# Side-chain swaps in a minibinder against ribosomal protein S23

The starting design is a 68-residue minibinder whose two helices lie against a helical face of bacterial 30S ribosomal protein S23. All structures and binding effects described here come from computation, and none is an experimental finding.

Target sequence: MYTDFTQMPVWKKGMDIAVDVFFISNSLPRKEDYALTSQIRRSAESISANISEGFGRAETKDKTMFYKFSRGYETKNHLIYGNLVRYFELEKTQIIIAQIERLIHELNKIIKTLESNLPPTSHP

Starting design: MKEVIKILKEAYDSMWDIADEALEAYNNGKIDEEEVRKRIYKMYYIAVLIELAIMKAIRELKKEEEKE

The binder's second helix makes most of the contacts, running from target F23 and F22, past V19, M15 and W11, to F5 and E53. Binder R37 and R59 form salt bridges with target D20 and E53. The first helix adds packing on target F22, N26 and R41, and a hydrogen bond to E45. Each design is built from and compared with the reference, the best design so far.

## Y45F and L49V

Together, Y45F and L49V are predicted to weaken binding. Binder F45 keeps the tyrosine's contact with target W11 and adds T6, while V49 loses the leucine's faint touch on target F5. Either the missing hydroxyl or the shorter side chain could be responsible.

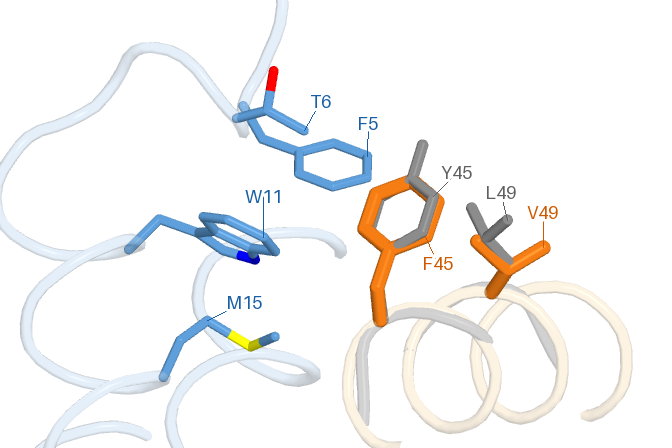
Y45F and L49V near target F5, T6, W11 and M15, with old side chains gray, new ones orange and target residues blue. Only one of the repeated predictions is pictured each time, with dashes for its possible hydrogen bonds; the text counts only contacts that most of the models share.

## Y45A and E51M

Pairing Y45A with E51M is predicted to weaken binding severely. The model cannot place this binder reliably, so there are no new contacts to compare. Alanine removes the ring that rests on target W11, but the methionine may share the blame.

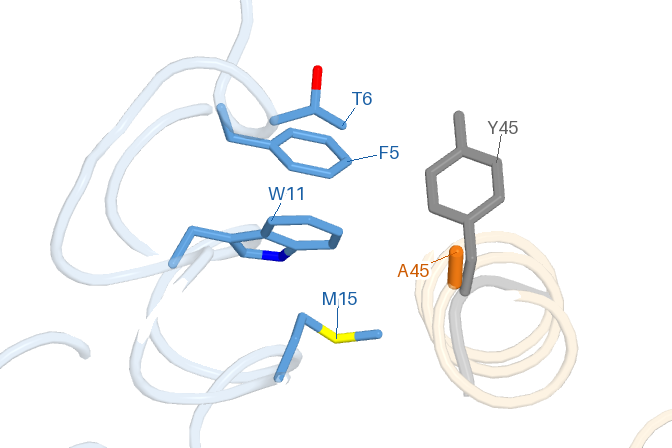
Y45A beside target F5, T6, W11 and M15.

## A47K

A47K weakens predicted binding. The lysine forms a salt bridge with target E45, and binder E51 no longer sits close to that like charge. Both changes look favorable, so the contacts leave the result unexplained. Confining a flexible, charged side chain may cost more than the bridge repays.

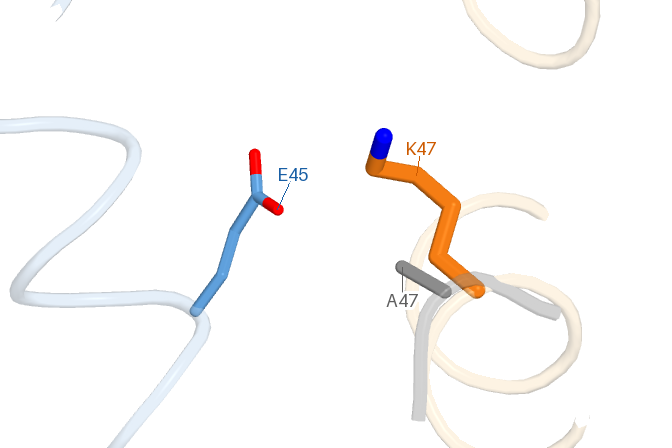
A47K beside target E45.

## N28E, Y41R and Y45T

The combination of N28E, Y41R and Y45T is expected to weaken binding. Binder R41 gains a salt bridge with target D16 and a hydrogen bond to the K12 backbone, but gives up packing on V19. Binder T45 still meets target W11, and position 28 stays off the interface. The new polar bonds may not make up for the lost aromatic rings.

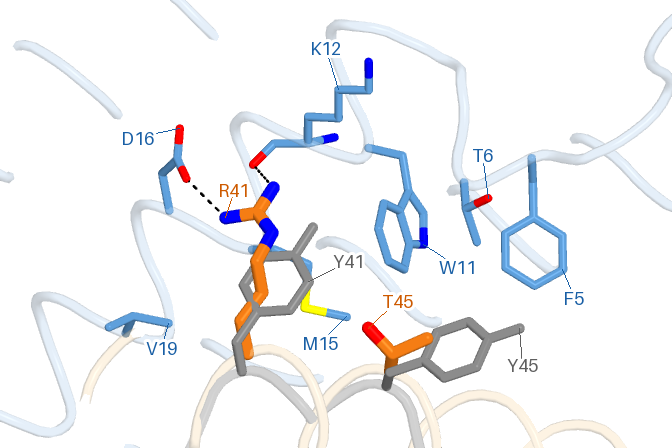
Y41R and Y45T near target W11, K12, M15, D16 and V19.

## Y45M

On its own, Y45M is predicted to weaken binding. Methionine reaches target T6 as well as W11, so lost contact is not the explanation. A rigid, flat tyrosine may suit this surface better than a flexible chain.

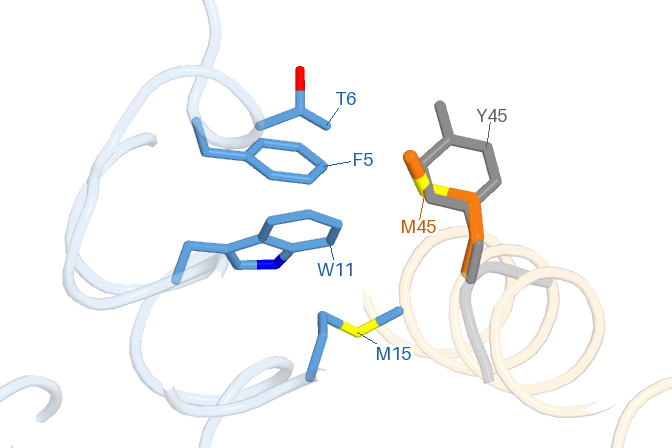
Y45M beside target F5, T6, W11 and M15.

## Y45R

With Y45R, modelled binding weakens. Arginine leaves target W11 and only grazes T6 and M15, a largely nonpolar patch that probably offers little to a charge. The starting design remains the reference.

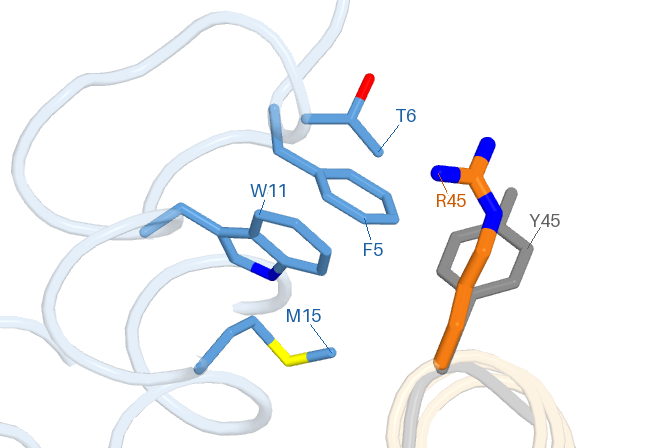
Y45R beside target F5, T6, W11 and M15.

## L23M

L23M is predicted to strengthen binding. Methionine keeps the leucine's contacts with target F22 and N26 and extends to F23, plausibly because its unbranched chain adapts to the aromatic rings. Nearby, binder W16 gains packing on target F22 and E45, and binder D20 forms a salt bridge with target R41. This design becomes the reference.

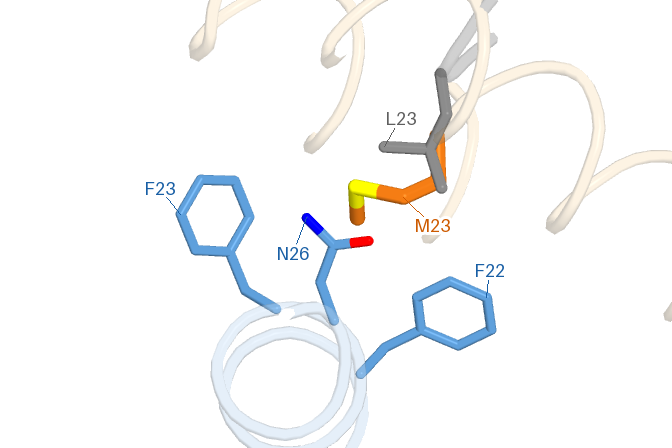
L23M beside target F22, F23 and N26.

## Y12K, W16M and M23N

Predicted binding weakens sharply with Y12K, W16M and M23N. Binder K12 trades a hydrogen bond and packing for a salt bridge with target E45. Binder M16 loses the tryptophan's hold on target F22, R41, R42 and E45, while binder N23 hydrogen-bonds to target N26 but leaves F23. The combined loss of packing is a likely cause.

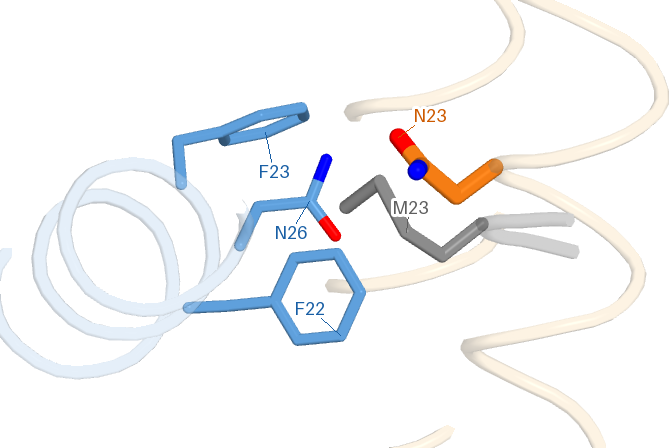
M23N beside target F22, F23 and N26.

## Y41W and E51H

Y41W with E51H strengthens binding in the model. The larger ring of binder W41 adds target W11 to its contacts with M15 and V19. Binder H51 replaces a negative charge near target E45 with a hydrogen bond to it, and packs on E45, S46 and A49. Broader packing and relief of repulsion may both contribute, and both swaps enter the reference.

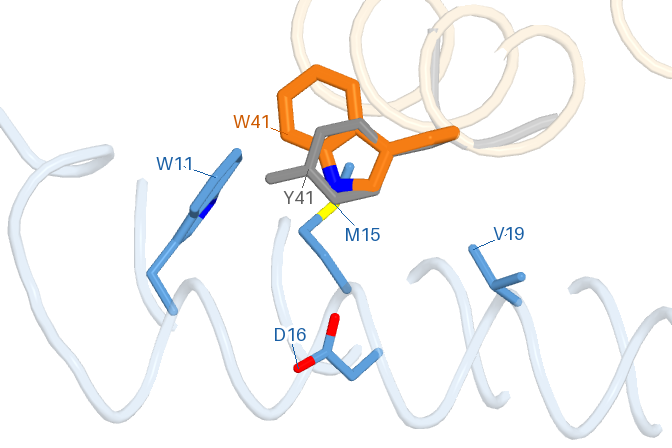
Y41W near target W11, M15, D16 and V19.

## A19G, Y44F and A47L

Made together, A19G, Y44F and A47L are predicted to strengthen binding. Binder G19 only brushes target F22, and binder L47 rests on target E45 as the alanine did. Binder F44 keeps its packing on target M15, A18, V19, F22 and E45 but loses a hydrogen bond to the A18 backbone.

Binder W16, E33 and R59 also shed some packing, so the contacts do not explain the gain. Leucine may fill space that the smaller neighbors make available. All three swaps are carried into the reference.

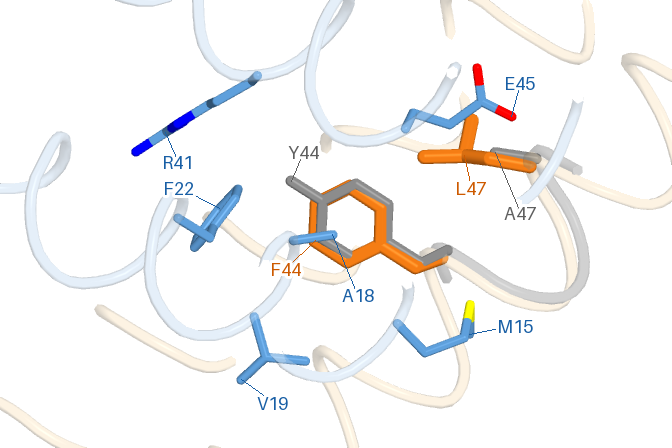
Y44F and A47L near target M15, A18, V19, F22, R41 and E45.

## M23H

M23H is expected to weaken binding greatly, and the model finds no dependable placement for the binder. A rigid, polar ring may be a poor substitute for methionine against target F22 and F23.

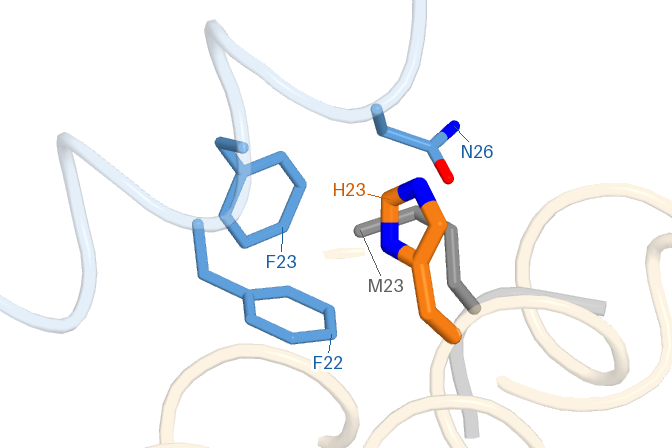
M23H laid onto the reference's pose, beside target F22, F23 and N26.

## E33K

E33K leaves predicted binding about the same. Neither side chain holds a steady contact with the target, which fits the tolerance of a charge reversal.

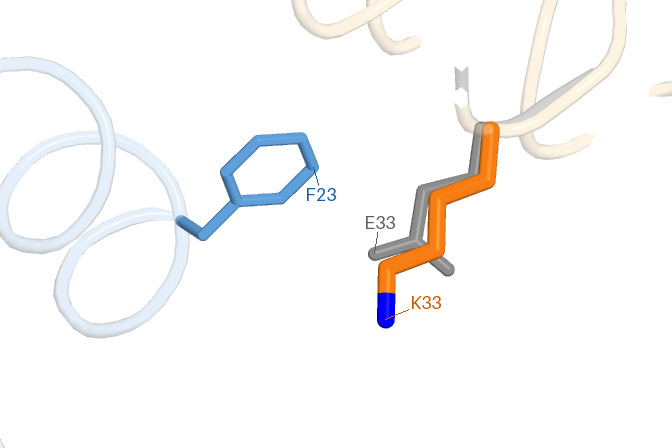
E33K near target F23.

## W16F, E33K and E66A

Little change in binding is predicted for W16F, E33K and E66A together. Binder F16 stays on target R41 but loses F22 and R42, while binder positions 33 and 66 remain off the interface. A smaller aromatic ring appears adequate.

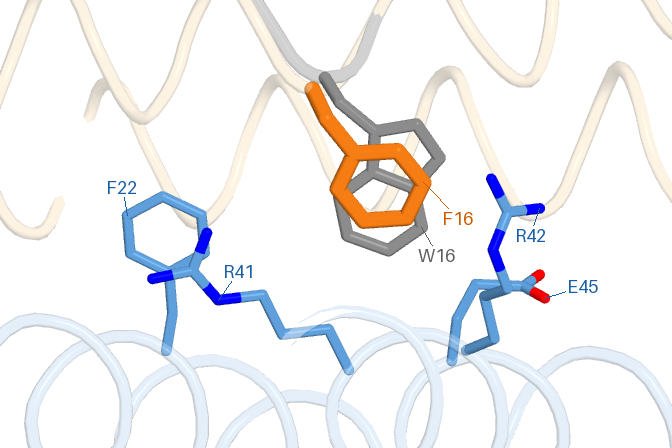
W16F near target F22, R41, R42 and E45.

## W16F and I18V

Combining W16F with I18V makes no clear difference to modelled binding. Here binder F16 meets target R41 and R42, again without F22, suggesting that this contact is dispensable. Binder position 18 has no steady target contact before or after.

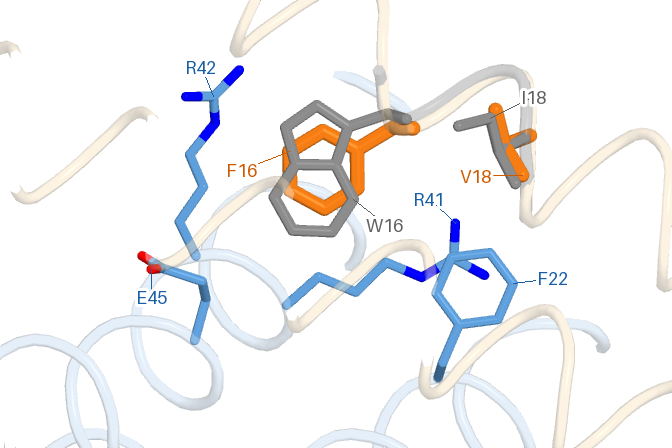
W16F and I18V, with target F22, R41, R42 and E45.

## I18V and M55F

With I18V and M55F, expected binding holds roughly level. Binder V18 stays clear of the target, while F55 keeps contact with target E53 and reaches F66. The extra aromatic contact at this edge brings no evident benefit.

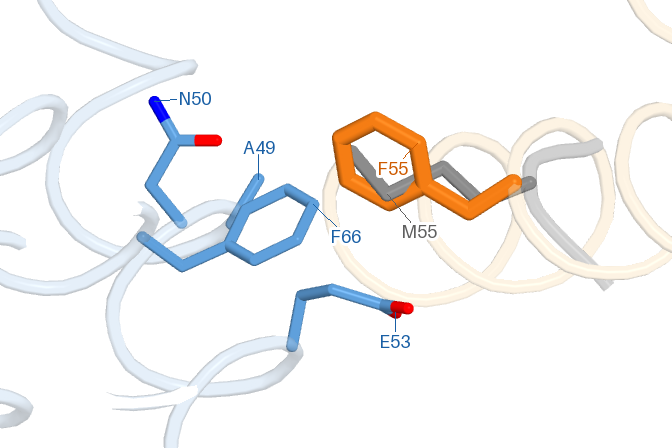
M55F near target A49, N50, E53 and F66.

## F44W

F44W is predicted to weaken binding substantially. Tryptophan keeps the phenylalanine's partners, adds target R41 and hydrogen-bonds to the target's A18 backbone. These contacts do not account for the loss, though the bulkier ring may crowd the center of the interface.

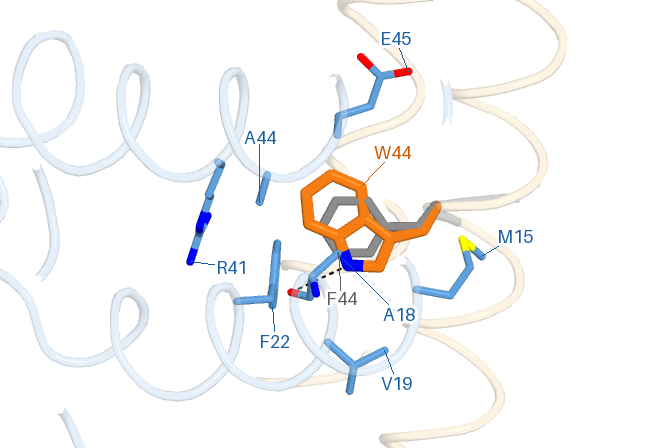
F44W among target M15, A18, V19, F22, R41, A44 and E45.

## V36A

V36A has little predicted effect on binding. Alanine only skims target F23, but binder E33 now packs there and may compensate. The reference is unchanged.

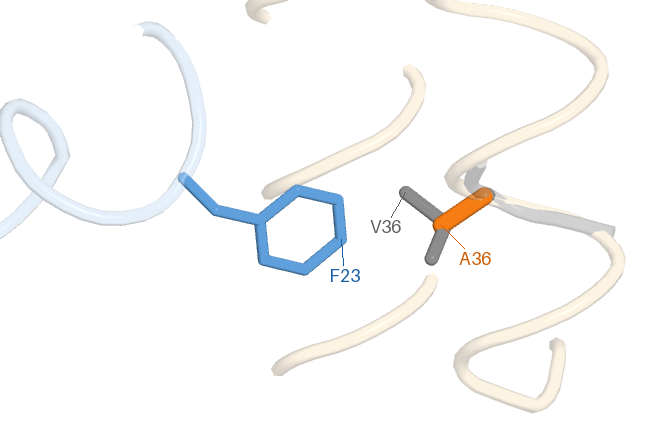
V36A beside target F23.

## What the target favors

The best design carries A19G, L23M, Y41W, Y44F, A47L and E51H. It is predicted to bind far more strongly than the starting design, with a confidently modelled interface.

Final design: MKEVIKILKEAYDSMWDIGDEAMEAYNNGKIDEEEVRKRIWKMFYILVLIHLAIMKAIRELKKEEEKE

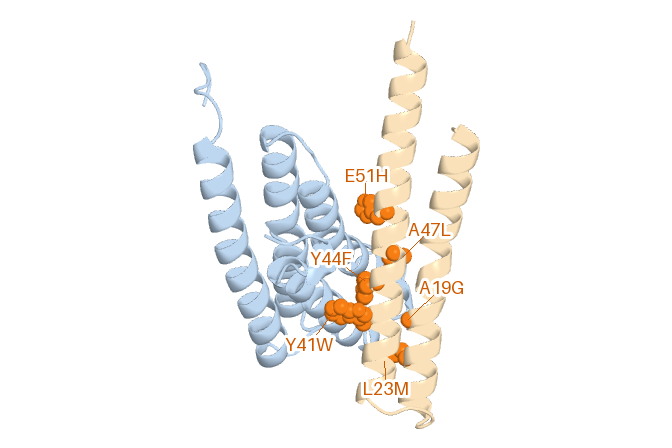
The final complex, with the target pale blue, the binder pale orange and side chains that differ from the start as orange spheres.

The predictions favor well-fitted nonpolar packing along target W11, M15, V19, F22 and F23. On the binder, that means flexible methionine at 23, tyrosine at 45 and a single aromatic ring at 44. Tryptophan at 41 and leucine at 47 belong to favored combinations, as does histidine at 51, which offers target E45 a hydrogen bond in place of a like charge.

Around this core, the model retains a hydrogen bond from binder Y12 to target E45. Binder D13, D20, R37 and R59 form salt bridges with target R42, R41, D20 and E53, respectively, though their individual value is untested. Binder position 16 accepts tryptophan or phenylalanine, and 18, 33, 36, 55 and 66 tolerate the swaps tried.

The predictions argue against histidine at binder position 23, tryptophan at 44, lysine at 47 and replacing the tyrosine at 45. They also discourage giving up nonpolar packing to gain a salt bridge or hydrogen bond.